User: The target is the bacterial bleomycin resistance protein: MEALEPSLVPELLVADLDRSVEFWCNLCGFDVAYSRPEERFAYITLGSAHLMLEQAGVGRNWITGPLERPLGRGVNLQITVSDSEALAQALGRAGVELFMRPETKWYGVGDEEAGVHQFLVQDPDGYLVRFQSSLGRRPTALGTTL

The starting antibody Fv, numbered sequentially along each chain, is: VH: QVQLQESGPGLVKPSETLSLTCTVSGFLVTEQALHWVRQAPGKGLEWLGVIDLFEDTDYNTPFTSRLTISVDTSKNQFSLKLSSVTAADTAVYYCARLNILAFDHWGQGTLVTVSS VL: EIVLTQSPDFQSVTPKEKVTITCRASQSVRTLLHWYQQKPDQSPKLLIKHASTLQSGIPSRFSGSGSGTDFTLTINSLEAEDAATYYCQQSYSYPYTFGQGTKLEIK

In silico complex, binder last:
């Protein structure tokens, strides 16, 4: 059991809970922590990443406007995993098309750079997910290459 | 309109190499995992192997020493080579697309007969 | 390797009857079991994916159920065109495997 509950837990409204659980759990490695089948609801976790999945049209849905695919436009979920390269390969082997193929990116954090290996994929409803793994930090090489 | 079409010689001599090509349209070979499956006359379906969108392959255990699956991204094709064939390799060969763990599209199949 | 065992191997059926075909896996495949129909001299055709999801374009008389090791394909009112061989297939782990097939014929 985790010591603390996260303060932010996204809830994704989905067309078909079974398809979403297949994607997030069977393919991406999340576990169902608990579910409420009568409401077509599942709470899923992967380490400290927590998500709620709720099927549209069954229970109480808080819908702010027409739902048009892809869902979640303008939002992406960055999820840190232990090995994003292995996950991208597993998704590819499952026949999942990636939104963006894996890349290595180094970005500034103070006087250092933080490296990540990352890729983007959409879930069955189009929710955009960025899976990433840390490659550690390195000093910025500026000032010595004049 | 997703389509897959197998092509290649229908007759191969024993001990030679069986070589087949799958031409794909409606998607790019760089976007999906692509598989070969075969069916001996009057028998069931047998999975041969896969090449994924990263060009990584995996082969069914009996074929690991004889099978090569590859892609040609410029022609949007993938291929199968099976070396040292025998009469037991006589079968209809199918290429198929895996889409979220299910084979949603299959080629029409091509019969390859291994005979002197 | 995961062995899939279908039952029955063969069944002769009357039109409009309900037909049930089972598939038993030698170990759990969760819901990663799929059903295909194959008519003579044709390629397999996906009917049911992920145990219970009807593939687009497949008549609603086909349905699937099960999880873990025991799975069922049901045809609720058999039509003459449903005479075919039916295969289950798992994609839980490599090597992917198929059941031995169930041949349905019309009486």
């Amino acid at each position: 059991m985790e010591a603390l509950e996260p303060s932010l837990v996204p809830e994704l409204l989905v067309a078909d809970l079974d398809r979403s659980v297949e994607f997030w759990c069977n393919l991406c490695g999340f576990d169902v922590a608990y579910s409420r089948p009568e409401e077509r609801f599942a709470y899923i976790t992967l380490g400290s990443a927590h998500l709620m999945l709720e099927q549209a049209g069954v229970g109480r849905n808080w819908i702010t406007g027409p739902l048009e695919r892809p869902l979640g436009r303008g939002v992406n979920l960055q999820i840190t995993v232990s090995d994003s390269e292995a996950l991208a390969q597993a998704l590819g082997r499952a026949g999942v098309e990636l939104f963006m193929r894996p890349e290595t990116k180094w970005y500034g954090v103070g006087d250092e750079e933080a490296g990540v290996h990352q890729f983007l994929v959409q879930d069955p409803d189009g929710y955009l997910v960025r899976f990433q793994s840390s490659l550690g930090r390195r000093p910025t090489a500026l000032g010595t290459t004049l | 309109q997703v389509q897959l079409q197998e092509s290649g010689p229908g007759l191969v001599k024993p001990s030679e190499t069986l070589s087949l090509t799958c031409t794909v349209s409606g998607f790019l070979v760089t976007e999906q995992a692509l598989h070969w499956v075969r069916q001996a006359p009057g028998k069931g379906l047998e999975w041969l192997g896969v090449i994924d969108l990263f060009e990584d392959t995996d082969y069914n255990t009996p074929f690991t020493s004889r099978l090569t699956i590859s892609v040609d991204t410029s022609k949007n094709q993938f291929s199968l080579k099976l070396s040292s064939v025998t009469a037991a390799d006589t079968a209809v060969y199918y290429c198929a697309r895996l889409n979220i763990l299910a084979f949603d599209h299959w080629g029409q199949g091509t019969l390859v007969t291994v005979s002197s | 390797e995961i062995v899939l065992t279908q039952s029955p191997d063969f069944q002769s059926v009357t039109p409009k009857e309900k037909v049930t075909i089972t598939c038993r896996a030698s170990q759990s495949v969760r819901t990663l079991l799929h059903w295909y129909q194959q008519k003579p001299d044709q390629s397999p055709k996906l009917l049911i994916k992920h145990a219970s999801t009807l593939q687009s374009g497949i008549p609603s008389r086909f349905s699937g159920s099960g999880s873990g090791t025991d799975f069922t394909l049901t045809i609720n009112s058999l039509e003459a065109e449903d005479a075919a061989t039916y295969y289950c297939q798992q994609s839980y782990s490599y090597p992917y495997t198929f059941g031995q097939g169930t041949k349905l014929e019309i009486k």

Advisor: All structures and binding effects here are computed rather than measured, so they may not hold in reality.

User: What does heavy-chain Ile100 to Leu do?

Advisor: It is predicted to impair binding. In CDR-H3, Ile100 forms a backbone-to-backbone hydrogen bond with target Ala94, whereas the mutant has no reliable docked arrangement. Leucine has the same backbone groups, so that bond alone doesn't explain the difference.

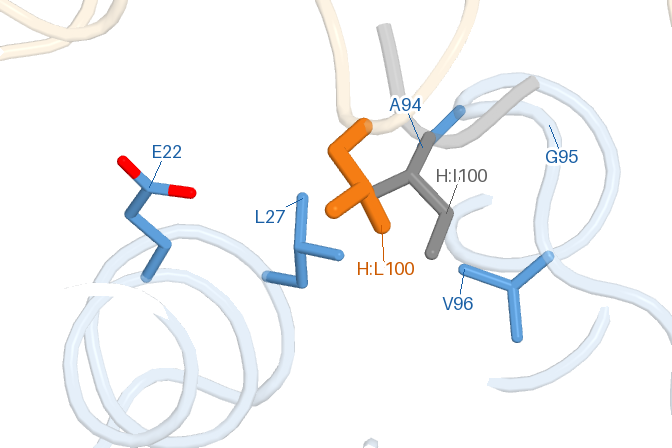
Heavy-chain Ile100 to Leu, with the old side chain gray, the new one orange, and target residues including Leu27, Ala94 and Val96 blue. In every panel, a dashed line is a polar contact in that particular model; some don't hold up in repeat predictions, and the text doesn't count them.

User: And heavy-chain Ile100 to Tyr?

Advisor: This mutant is predicted to bind more tightly, and it becomes the parent sequence. Tyrosine keeps the backbone bond and adds packing against target Arg19, Phe23, Leu27 and Val96. Its ring probably covers a largely hydrophobic patch that the smaller isoleucine and leucine cannot fill. Light-chain Thr31 also gains a hydrogen bond to target Asn26, and light-chain His50 switches its hydrogen bond from target Glu22 to Asn26.

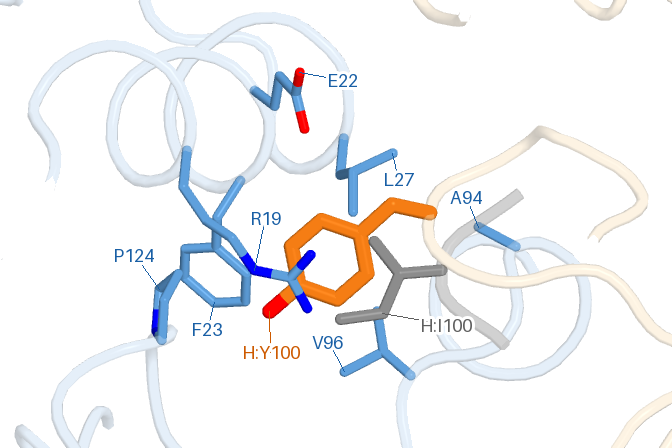
Heavy-chain Ile100 to Tyr, with target Arg19, Phe23, Leu27 and Val96.

User: What about heavy-chain Val50 to Trp together with Leu53 to Tyr?

Advisor: The pair is predicted to destabilize the complex severely. In the parent's CDR-H2, Val50 only grazes target Arg93, while Leu53 rests on target Gly92 and bonds through its backbone to target Arg101. The mutant cannot be placed with confidence. Two bulky rings may crowd the site, but neither mutation can be blamed individually.

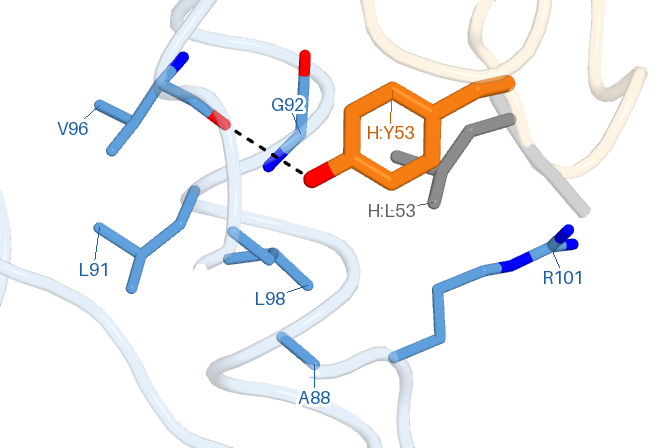
Heavy-chain Leu53 to Tyr, with target Gly92, Val96 and Arg101.

User: How does light-chain Thr31 to Ser fare?

Advisor: Predicted binding is essentially unchanged, so the parent sequence stays. Both side chains hydrogen-bond from CDR-L1 to target Asn26, suggesting that threonine's extra methyl group contributes little.

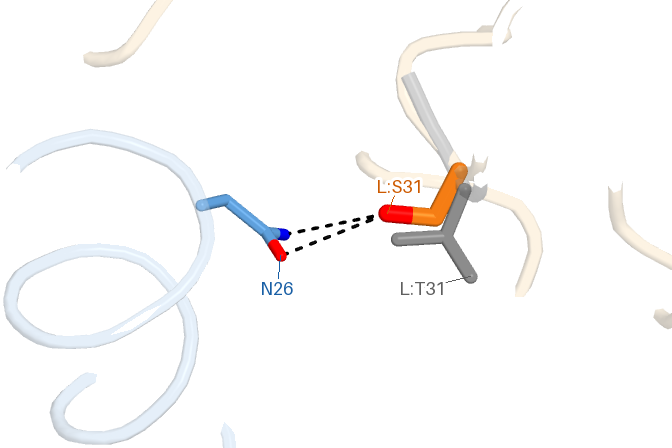
Light-chain Thr31 to Ser, with target Asn26.

User: What happens with heavy-chain Glu31 to Lys?

Advisor: It is predicted to boost binding and is carried forward. The CDR-H1 glutamate places a negative charge close to target Glu97, whereas lysine packs against that residue and forms a salt bridge. Turning repulsion into attraction likely outweighs the loss of the hydrogen bond between light-chain Thr31 and target Asn26.

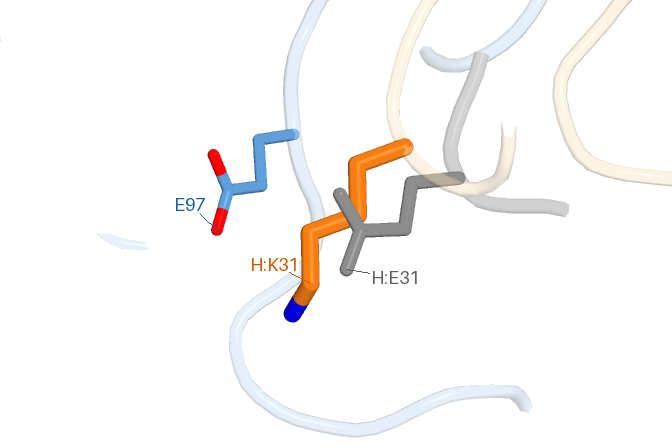
Heavy-chain Glu31 to Lys, with target Glu97.

User: And heavy-chain Asp52 to Gln?

Advisor: That is computed to be highly unfavorable. Asp52 in CDR-H2 lies against target Arg93 and forms a salt bridge with it, and with glutamine no dependable binding geometry emerges. A neutral amide cannot replace the charge pairing, which may help position the loop.

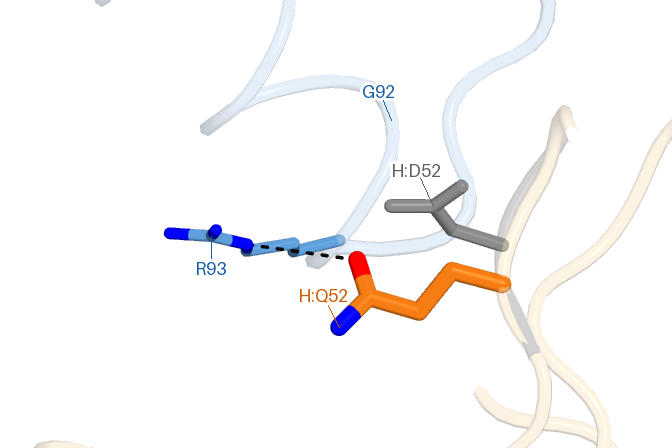
Heavy-chain Asp52 to Gln, with target Gly92 and Arg93.

User: What does heavy-chain Tyr100 to Lys do?

Advisor: It is predicted to diminish binding, so tyrosine stays. Lysine retains the backbone bond to target Ala94 and the contact with Leu27, but loses the ring's packing against target Phe23, Val96 and Pro124. A slender, charged side chain seems poorly suited to this nonpolar patch. The salt bridge from heavy-chain Lys31 also disappears, and new hydrogen bonds to target Gln89 and Asn26 apparently don't compensate.

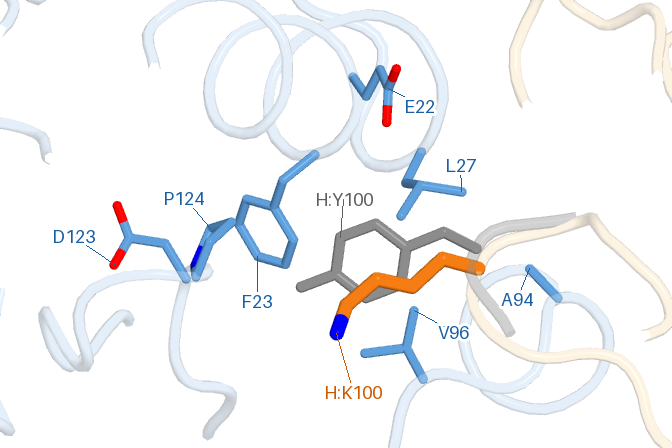
Heavy-chain Tyr100 to Lys, with target Phe23, Leu27, Val96 and Pro124.

User: What about heavy-chain Asp56 to Asn with Asn99 to His?

Advisor: Together they are predicted to stabilize the complex, and both enter the parent sequence. In CDR-H2, Asp56 only brushes target Arg93, while Asn56 hydrogen-bonds to target Gln89. In CDR-H3, either residue at position 99 makes only marginal contact with target Arg19, Ala94 and Gly95. The new bond is a plausible explanation, but neither mutation is assessed alone.

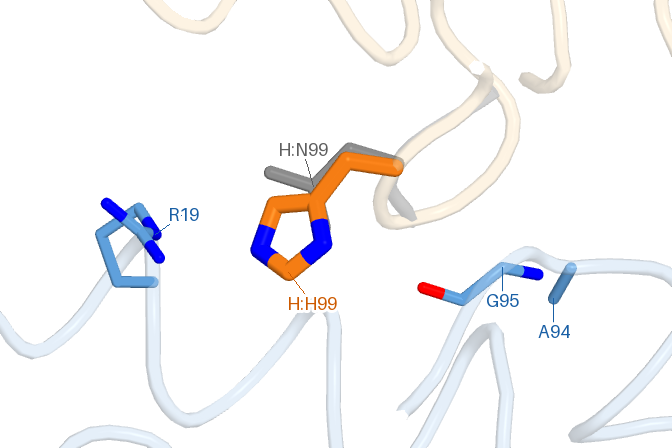
Heavy-chain Asn99 to His, with target Arg19, Ala94 and Gly95.

User: How about light-chain His50 to Lys?

Advisor: The mutant is predicted to bind more weakly. This CDR-L2 histidine sits against target Glu22 and Asn26 and hydrogen-bonds to the latter. Lysine gains a salt bridge to Glu22 but gives up Asn26. Light-chain Thr53 also loses its hydrogen bond to target Glu22, and heavy-chain Leu101 its packing against target Leu27. The new charge pair seems worth less than the contacts it displaces.

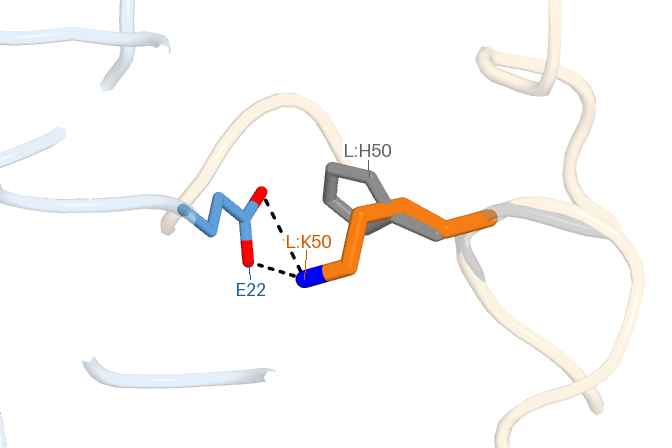
Light-chain His50 to Lys near target Glu22, with the old binder overlaid on the new pose.

User: And heavy-chain Lys31 to Arg plus Leu53 to Gln?

Advisor: This combination is predicted to impair binding. Arginine preserves the packing and salt bridge with target Glu97. Gln53 still touches target Gly92, but a hydrogen bond to the backbone of target Val96 replaces the bond to target Arg101. That exchange may be the cost, although the two mutations' effects cannot be separated.

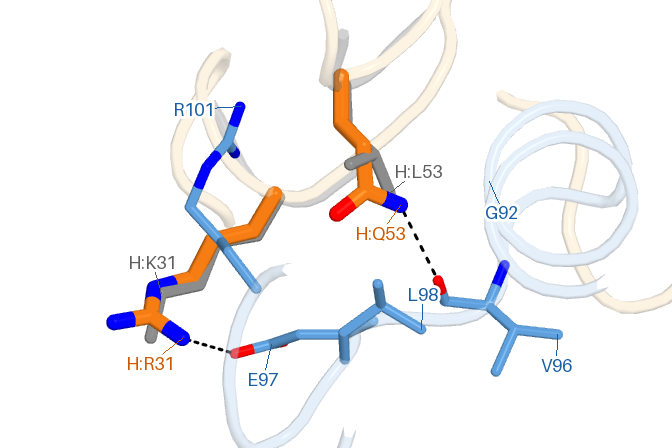
Heavy-chain Lys31 to Arg and Leu53 to Gln, with target Gly92, Val96, Glu97 and Arg101.

User: What does light-chain Leu32 to Phe do?

Advisor: It is computed to be about neutral and isn't kept. The CDR-L1 leucine has no consistent contact with the target, while phenylalanine leans on target Asn26. Covering this polar side chain with a ring appears to add little.

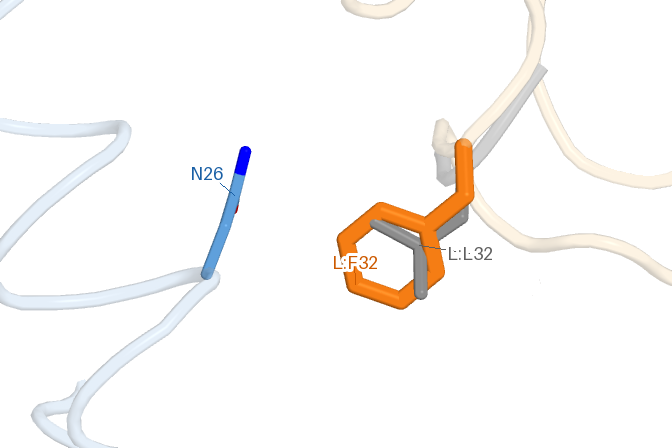
Light-chain Leu32 to Phe, with target Asn26.

User: What about heavy-chain Ala33 to Asp with Phe54 to Pro?

Advisor: They are predicted to diminish binding sharply. Ala33 in CDR-H1 lies just within reach of target Gly92, Arg93 and Gly95, while Phe54 in CDR-H2 nestles among target Ala88, Gln89, Gly92, Leu98 and Pro102. The mutant's placement is uncertain. Aspartate may bury a charge, and proline removes the aromatic ring and could distort the loop, so either or both could be responsible.

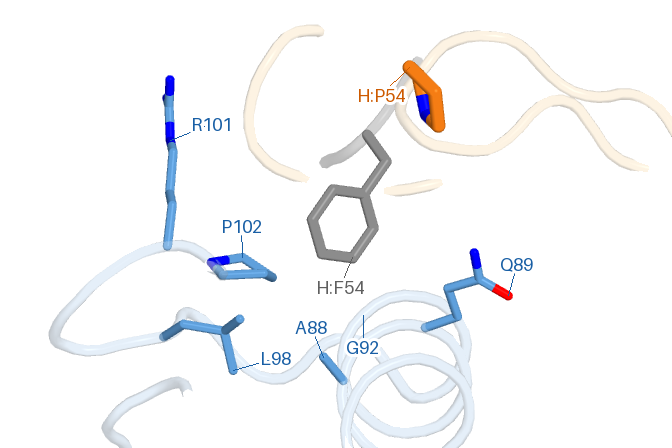
Heavy-chain Phe54 to Pro, with target Ala88, Gln89, Leu98 and Pro102.

User: And heavy-chain Thr30 to Ser?

Advisor: Binding is predicted to stay about the same, and the parent sequence keeps threonine. This CDR-H1 position hydrogen-bonds to target Arg101 through its backbone, which probably explains why serine serves equally well.

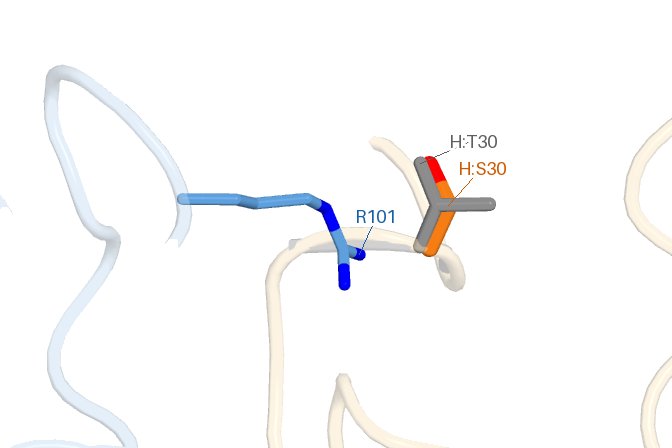
Heavy-chain Thr30 to Ser, with target Arg101.

User: How does heavy-chain Leu101 to Gly fare?

Advisor: It is predicted to destabilize the complex greatly. Leu101 in CDR-H3 presses against target Leu27 and Ala94 and shares a backbone hydrogen bond with Ala94. The mutant yields no convincing bound structure. Glycine removes the hydrophobic side chain and may make the loop too flexible to hold that bond.

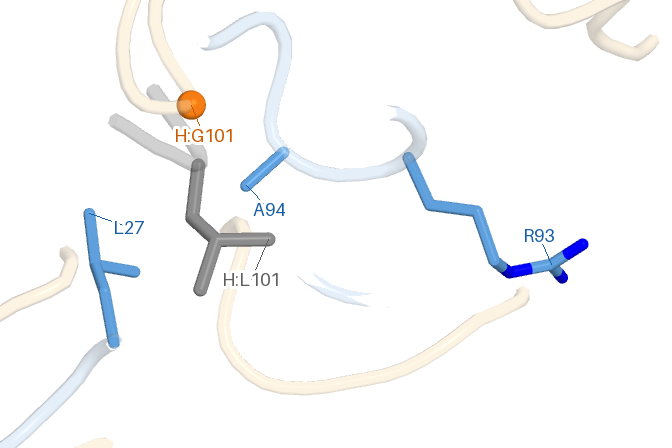
Heavy-chain Leu101 to Gly, with target Leu27, Arg93 and Ala94.

User: What about heavy-chain Phe54 to Ile?

Advisor: This mutant is predicted to bind far more weakly. Phenylalanine spans target Ala88, Gln89, Gly92, Leu98 and Pro102, but isoleucine makes no lasting contact. Heavy-chain Thr30 and Leu53 lose their backbone bonds to target Arg101, and heavy-chain Asn56 its bond to target Gln89, although light-chain Thr31 regains its bond to target Asn26. Hydrophobicity alone seems insufficient, and the flat ring probably anchors the neighboring residues too.

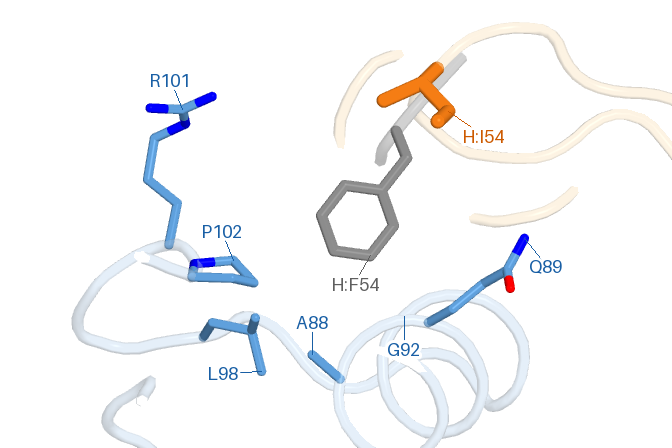
Heavy-chain Phe54 to Ile, with target Gln89, Leu98, Arg101 and Pro102.

User: Which sequence comes out best overall?

Advisor: The one carrying heavy-chain Glu31 to Lys, Asp56 to Asn, Asn99 to His and Ile100 to Tyr, which is predicted to bind far more tightly than the starting antibody: VH: QVQLQESGPGLVKPSETLSLTCTVSGFLVTKQALHWVRQAPGKGLEWLGVIDLFENTDYNTPFTSRLTISVDTSKNQFSLKLSSVTAADTAVYYCARLHYLAFDHWGQGTLVTVSS VL: EIVLTQSPDFQSVTPKEKVTITCRASQSVRTLLHWYQQKPDQSPKLLIKHASTLQSGIPSRFSGSGSGTDFTLTINSLEAEDAATYYCQQSYSYPYTFGQGTKLEIK

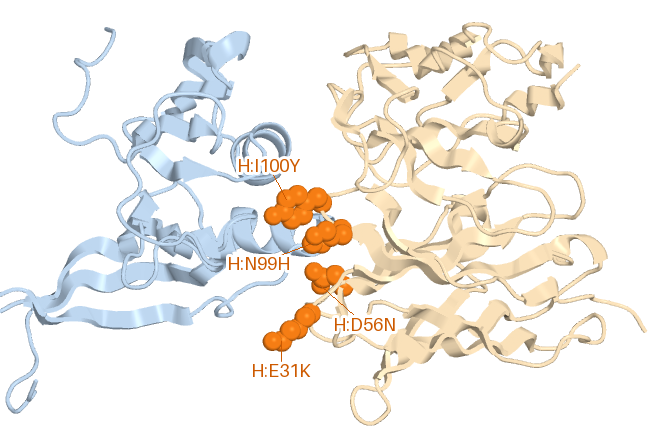
The whole final complex, with the target pale blue, the binder pale orange, and side chains that differ from the start as orange spheres.

User: What does this target want from a binder?

Advisor: The predictions favor aromatic rings at two heavy-chain positions: Phe54 against the target surface around Gly92, Leu98 and Pro102, and Tyr100 against target Phe23, Leu27 and Val96. Heavy-chain Leu101 adds hydrophobic packing and, with Tyr100, holds target Ala94 through backbone hydrogen bonds.

Around those anchors, they favor a positive charge at heavy-chain position 31, facing target Glu97, and light-chain His50 spanning target Glu22 and Asn26. Heavy-chain Asn56 and His99 are supported only as a pair. Aspartate is strongly preferred to glutamine at heavy-chain position 52, although its salt bridge to target Arg93 is not among the final model's contacts.

The predictions tolerate serine at heavy-chain position 30 or light-chain position 31, and phenylalanine at light-chain position 32. They disfavor replacing either aromatic anchor with a nonaromatic side chain, reducing heavy-chain Leu101 to glycine, enlarging heavy-chain positions 50 and 53 together, and gaining a salt bridge at the expense of existing packing and hydrogen bonds.